Biochemist: A tyrosine stands out at this site, on a loop it shares with two acidic residues. The target is a bacterial DUF5062 domain-containing protein, and the binder is a nanobody, each numbered sequentially along its chain.

Target: MKKNKNKNNNDAKLLKKAMELGFSFAKKQGYGDLEKTVSSTERVECIYRLLIQSKQITPLAVDQENGVNMKHKLVLWITRLLPPDHELLQ

Starting nanobody: QVQLVETGGGLVQPGGSLRLSCTASGFTSSESSMNWVRQAPGKGLEWLSSISGDGGTTLYADSVKGRFTISRDNAKNTLYLQMNSLQPDDTAVYFCAKGFFRSLSRALSYWGQGTQVTVSS

In silico complex, binder last:
């Protein structure tokens, strides 16, 4: 059982999938469209906080709440949700 | 913990000006998109203006365009609203807010307690 060998190649694609699923989840909860002043970095924060509020992930320690670590939490989150045979986990 | 505190409200005569301030604390980043919103007596919330984290993008509601100016000083973690040509219909409690969505939706948003602005002779 080995699936972390292609981590760099797949992490960006996994993050993209996590963002797609996270915004789909936000839409189903009635949040609507992001404000036009919201940056791409803030979109990651938005999903990170939505998942915490929904108890899907636990928050990082305050001194660890940076963009890189938030992205990593999202990647770990989507990895747990995808089927084991999903192409991104191969 | 995020905290937002508005100051600068008060009583002004029609045609007057005020500058509101909003000081943020508890943010690990001072470069968030920020908003001004108001609530007139007996009315719902009205979005007024938004500014991007770097200050490069600003948006205004038609009701205040040309009279109000949003700005920020990220070194001081402070948001401003310069309000000119104030009229009685501008009487409201003014709030600053950190949030991601235009809907004024309350989840994932942080709001201050508000500051009262009263425009009256």
């Amino acid at each position: 059982m080995k699936k972390n060998k292609n981590k760099n190649n797949n992490d960006a694609k996994l993050l993209k999938k996590a963002m797609e699923l996270g915004f789909s989840f936000a839409k189903k909860q009635g949040y609507g469209d992001l404000e036009k002043t919201v940056s791409s970095t803030e979109r990651v924060e938005c999903i990170y906080r939505l998942l915490i509020q929904s108890k899907q992930i636990t928050p990082l320690a305050v001194d660890q709440e940076n963009g890189v670590n938030m992205k990593h939490k999202l990647v770990l989150w989507i990895t747990r949700l995808l089927p084991p045979d999903h192409e991104l986990l191969q | 913990q995020v905290q937002l505190v508005e100051t600068g409200g008060g009583l002004v005569q029609p045609g007057g000006s005020l500058r509101l301030s909003c000081t943020a604390s508890g943010f690990t980043s001072s470069e968030s998109s920020m908003n001004w919103v108001r609530q007139a007596p007996g009315k719902g919330l009205e979005w007024l203006s938004s500014i991007s984290g770097d200050g490069g993008t600003t948006l205004y509601a038609d009701s205040v365009k040309g009279r109000f100016t949003i700005s920020r000083d990220n070194a001081k973690n402070t948001l401003y609203l310069q309000m000119n040509s104030l009229q009685p219909d501008d009487t409201a409690v003014y709030f600053c807010a950190k949030g991601f969505f235009r809907s004024l939706s309350r989840a994932l948003s942080y709001w201050g307690q508000g500051t009262q602005v009263t425009v009256s002779s």

How do they meet?

Structural biologist: Every structure and binding outcome here is a prediction, unsupported by experiment. The nanobody's CDR3 surrounds that tyrosine, target Y31, with F101, A107 and L108, while its F100 forms a backbone hydrogen bond with target E35. Binder S33 in CDR1 and S50, S52, T57 and L59 in CDR2 gather around target T37. This is our working design, and substitutions carry forward only when they bring a predicted gain.

Biochemist: What does F101Q in the binder's CDR3 do?

Structural biologist: It brings a large predicted loss. The phenylalanine lies against target Y31 through L34 and C46, whereas the glutamine version finds no reliable pose. A polar amide probably cannot replace the ring's hydrophobic packing.

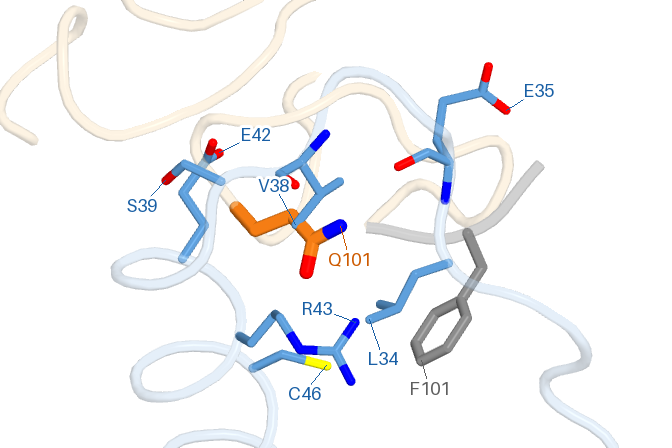
F101Q overlaid on the earlier pose near target L34, E42 and C46, with the old side chain gray, the new orange and the target blue. In every panel, a dashed line is a polar contact in that particular model; only those that persist from model to model count as bonds in the text.

Biochemist: And its neighbor, R102Y?

Structural biologist: Predicted binding is essentially unchanged, so arginine stays. Tyrosine gives up a salt bridge to target E35 but lies along D33 to E35 and hydrogen bonds to the K36 backbone, apparently an even trade.

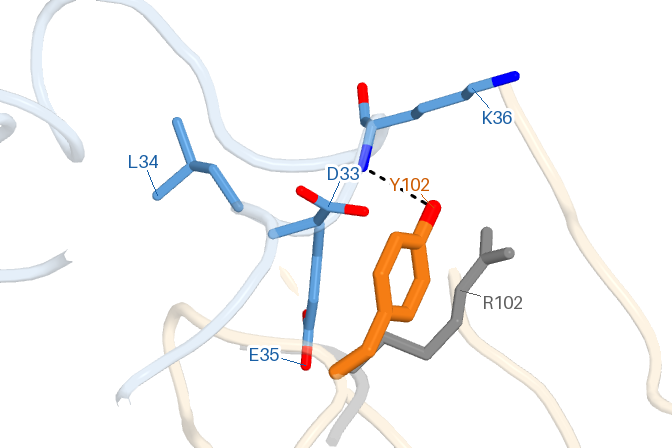
R102Y beside target D33 through K36.

Biochemist: What about S52Q with L59H in CDR2?

Structural biologist: The pair is predicted to destabilize the complex severely. Both original residues touch target T37, and no dependable arrangement remains. Either substitution could be responsible.

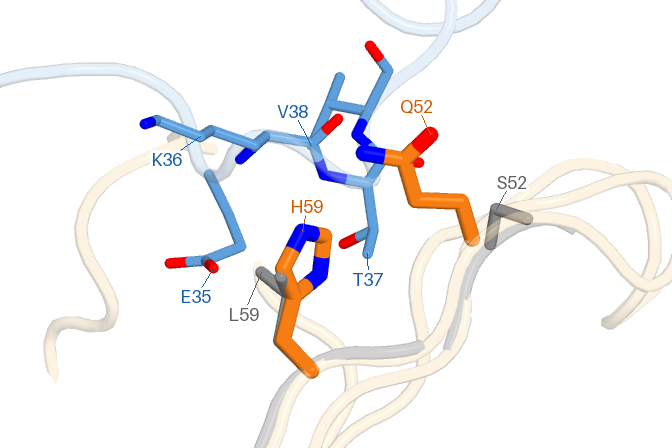
S52Q and L59H overlaid on the earlier pose near target K36 and T37.

Biochemist: Suppose CDR2 takes S50G.

Structural biologist: Predicted binding is reduced. Glycine largely loses contact with target T37, and binder S33 loses its hydrogen bond there. The serine may help seat that loop.

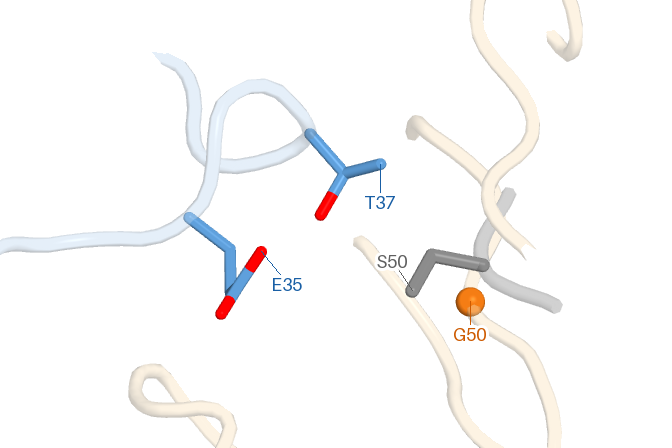
S50G near target E35 and T37.

Biochemist: How does E31D in CDR1 fare alongside L59H?

Structural biologist: It is computed to be highly unfavorable, with no credible pose. Binder E31 only grazes target E42, while L59 rests on T37. Recurring in two heavy losses makes L59H suspect, though neither isolates it.

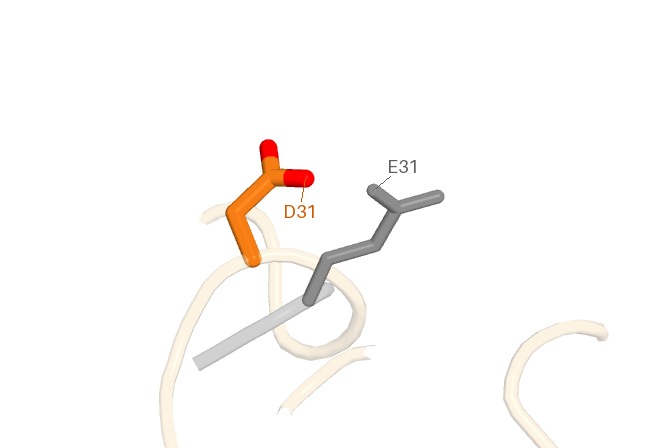
E31D overlaid on the earlier pose, with no target residue close enough to draw.

Biochemist: What happens with G99I in CDR3?

Structural biologist: It is predicted to boost binding and enters the working design. Glycine has no lasting contact, whereas isoleucine leans on target E35, probably covering its aliphatic stem. Binder S50 gains a hydrogen bond to E35, and S33 swaps one with target T37 for one with E42.

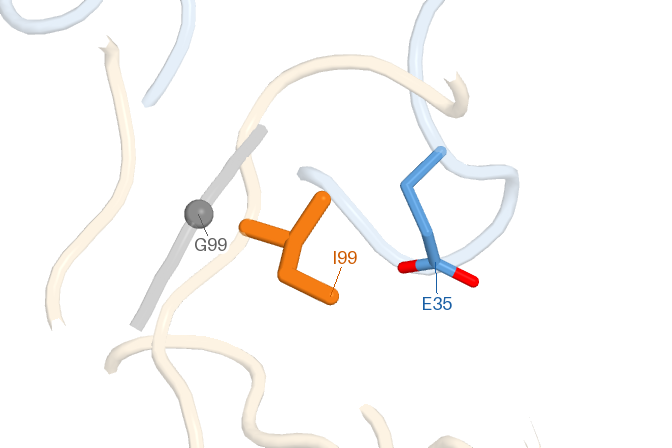
G99I beside target E35.

Biochemist: On that background, K98H with S103M in CDR3?

Structural biologist: Predicted binding falls sharply, and the pose becomes uncertain. Binder K98 forms a salt bridge with target E42 in the working design, while S103 only brushes target G30 and Y31. Losing the charge is a plausible cause, but methionine could contribute.

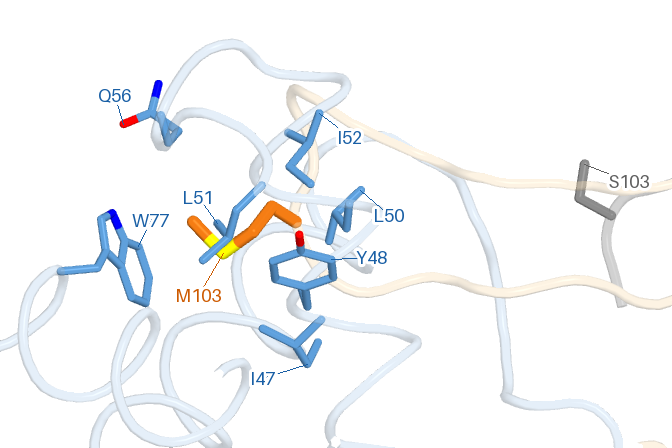
S103M overlaid on the earlier pose near target L50, L51 and W77.

Biochemist: And S52Y alone?

Structural biologist: That is a large predicted loss. Serine sits at the edge of target T37, and tyrosine leaves no convincing pose, perhaps for lack of room.

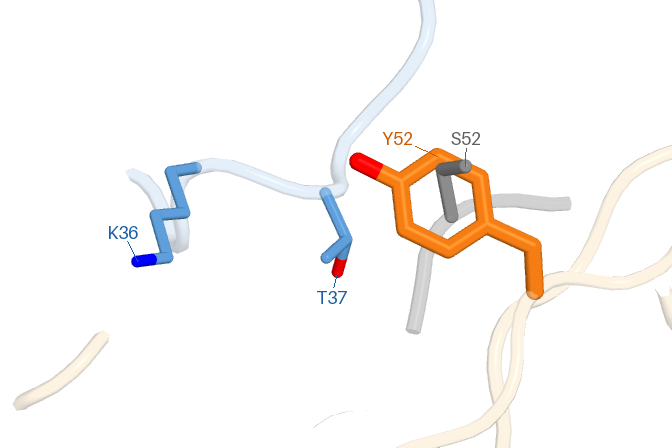
S52Y near target K36 and T37.

Biochemist: What of S50Y with F100K?

Structural biologist: Together they are predicted to diminish binding greatly, without a settled pose. Binder S50 hydrogen bonds to target E35, and F100 covers the target's helical E45 and C46. Crowding at the first position or lost aromatic packing at the second could explain it.

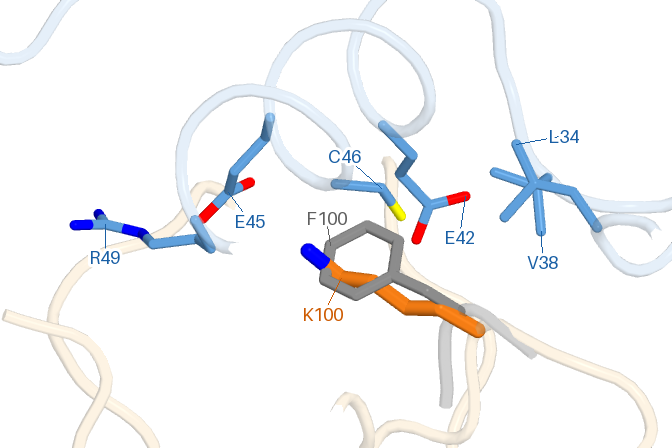
F100K near target E45, C46 and R49.

Biochemist: How about S52Q with S103F?

Structural biologist: This design is computed to be unfavorable. Both serines make only marginal contact, while glutamine reaches target T37 and phenylalanine meets G32. Those added contacts do not explain the loss.

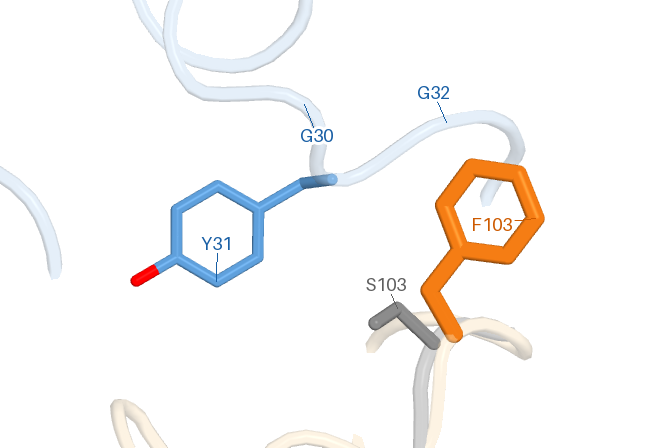
S103F beside target G30, Y31 and G32.

Biochemist: And T28R in CDR1 with I51S in CDR2?

Structural biologist: Predicted binding stays about level, and neither is kept. Arginine abandons threonine's contacts with target E45, E65 and M70, while binder position 51 remains peripheral. A salt bridge from binder K98 to target E45 may compensate.

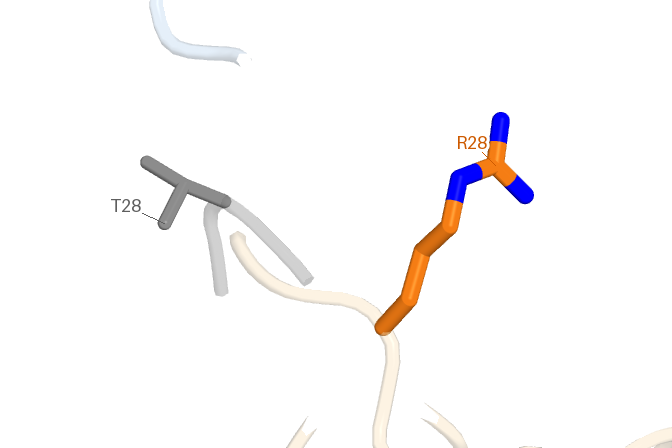
T28R with the old binder overlaid on the new pose and no target residue close enough to draw.

Biochemist: What does S33D with S50V give?

Structural biologist: A steep predicted loss, with no trustworthy pose. Binder S33 and S50 hydrogen bond to target E42 and E35, respectively. Neither replacement side chain normally donates such a bond, which may matter.

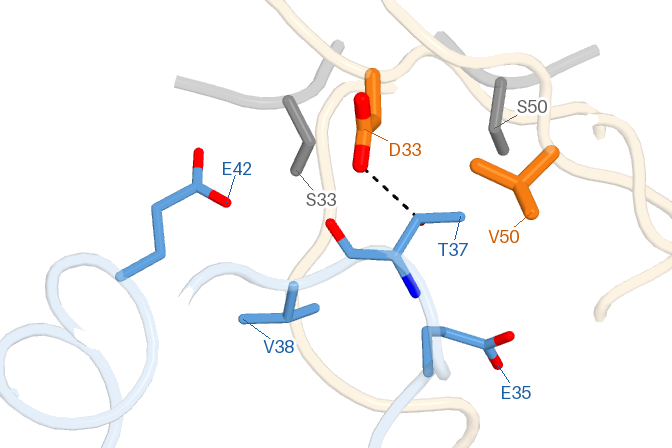
S33D and S50V near target E35, T37 and E42.

Biochemist: And S33N by itself?

Structural biologist: It is computed to be neutral, so serine remains. Asparagine keeps the backbone bond to target E42, and its side chain bonds to E35 and T37 instead. An uncharged donor seems acceptable here.

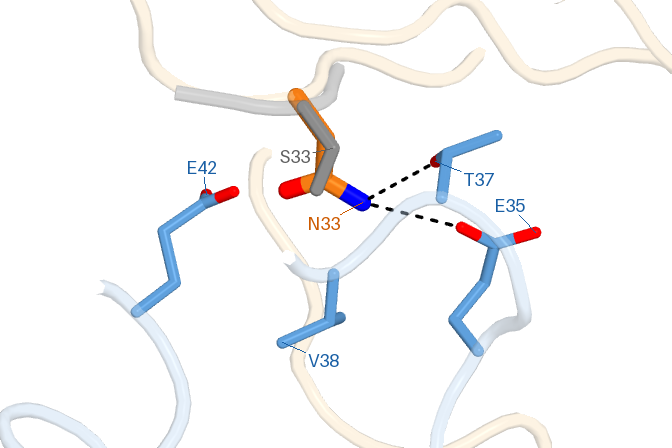
S33N among target E35, T37 and E42.

Biochemist: What about I51T?

Structural biologist: Predicted binding hardly moves, and isoleucine stays. Either residue merely skims target T37, and a salt bridge from binder R102 to target E35 appears without evident benefit.

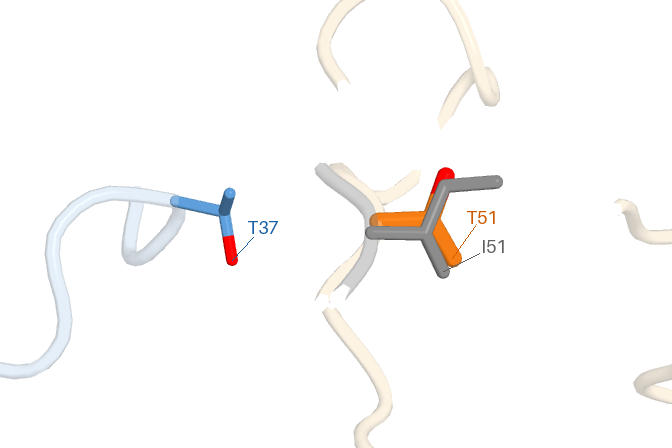
I51T near target T37.

Biochemist: And I51Y?

Structural biologist: That is predicted to destabilize the complex. Tyrosine makes no persistent target contact, and binder S50 loses its bond to target E35. The larger ring may displace CDR2.

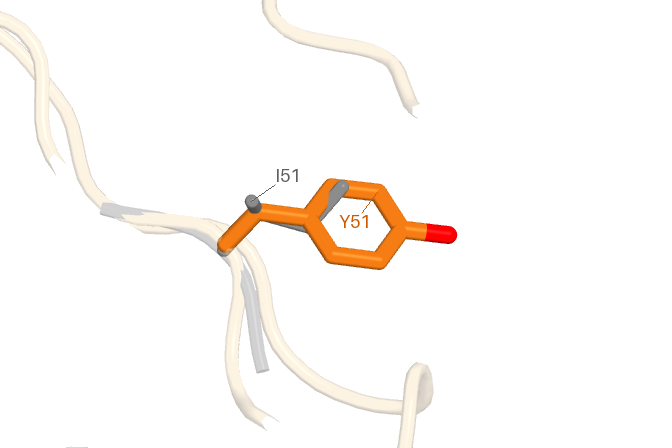
I51Y with the old binder overlaid on the new pose and no target residue close enough to draw.

Biochemist: How does CDR3 take S103N with R106F?

Structural biologist: There is no clear predicted change, so neither carries forward. Asparagine gains a hydrogen bond to the target's G30 backbone and contact with Y31. Phenylalanine loses arginine's bond to the Q29 backbone and its Y31 contact, so the effects may cancel.

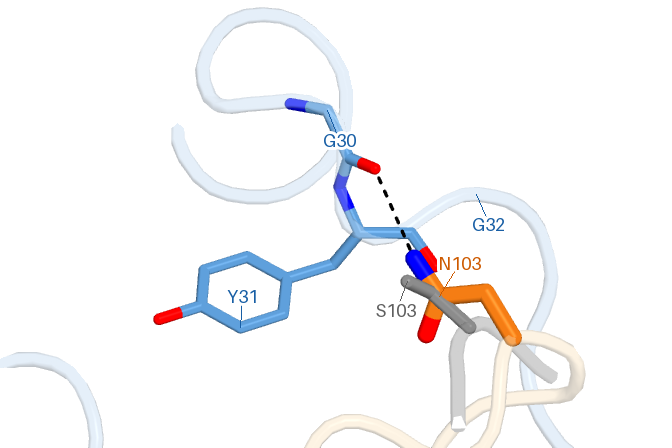
S103N beside target G30, Y31 and G32.

Biochemist: What does S33D do on its own?

Structural biologist: Predicted binding is greatly reduced, so serine stays. It touches target T37 and hydrogen bonds to E42, whereas the aspartate design has no well-defined pose. Since the similarly sized asparagine is tolerated, the likely trouble is a negative charge near target E35 and E42. This substitution could by itself account for the loss when paired with S50V.

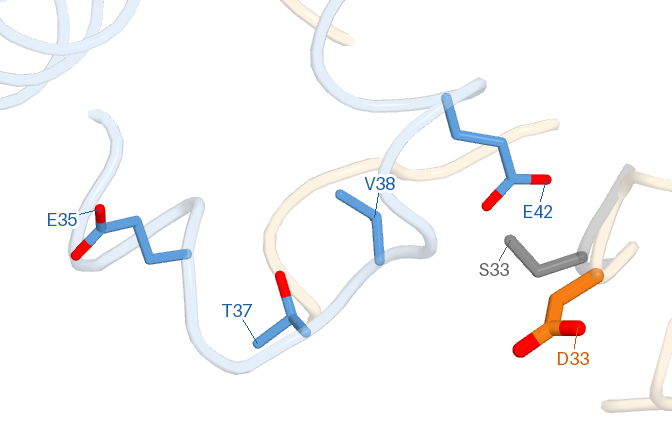
S33D near target E35, T37, V38 and E42.

Biochemist: What about T28I, with A107G in CDR3?

Structural biologist: Predicted binding is improved, and both join the working design. Isoleucine trades threonine's hydrogen bond to target E45 for packing against it, keeps E65 and M70, and adds N66. Binder position 107 stays marginal, while binder Y110 now meets target R49. Better nonpolar packing is plausible, but the credit belongs to the pair.

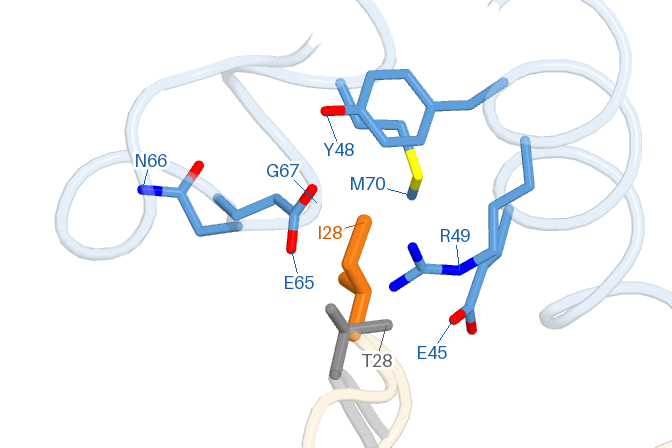
T28I among target E45, E65, N66 and M70.

Biochemist: Which design comes out best overall?

Structural biologist: The one carrying T28I, G99I and A107G. It shows a large predicted gain over the start, with moderate confidence in the modelled interface.

Final nanobody: QVQLVETGGGLVQPGGSLRLSCTASGFISSESSMNWVRQAPGKGLEWLSSISGDGGTTLYADSVKGRFTISRDNAKNTLYLQMNSLQPDDTAVYFCAKIFFRSLSRGLSYWGQGTQVTVSS

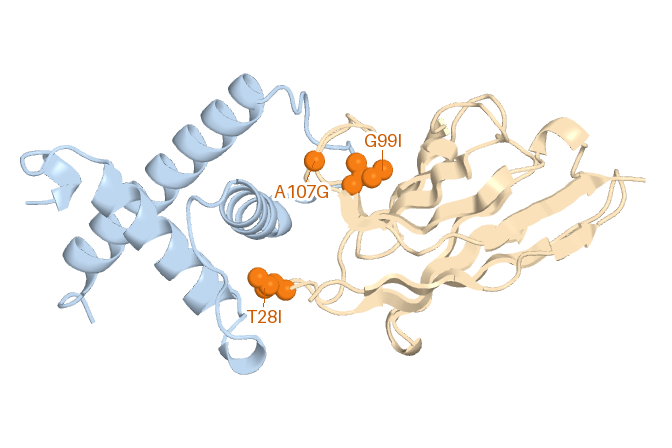
The whole final complex, with the target pale blue, the binder pale orange and the side chains changed by T28I, G99I and A107G as orange spheres.

Biochemist: So what does this target want from a binder?

Structural biologist: The predictions favor a largely hydrophobic CDR3 spanning the target's loop and the nearby helices. Binder F101 lies against target F23, A26, Y31, L34 and C46, binder F100 covers target E45, C46 and R49, and binder L108 meets target Y31, R49 and L50. Isoleucine is favored at position 99, against target E35, and also at 28, at least when accompanied by glycine at 107.

Around that core, they favor polar partners for the target's glutamates: a lysine at 98 to pair with E42, a serine at 50 to bond with E35, and a small, uncharged donor such as serine or asparagine at 33. Binder L59, resting on target K36 and T37, is probably worth keeping, while position 102 accepts arginine or tyrosine.

They argue against aspartate at 33, glutamine at 101, glycine at 50, and a bulky tyrosine at 51 or 52. Histidine at 59 or 98 and lysine at 100 also look risky, though each appears only alongside another substitution.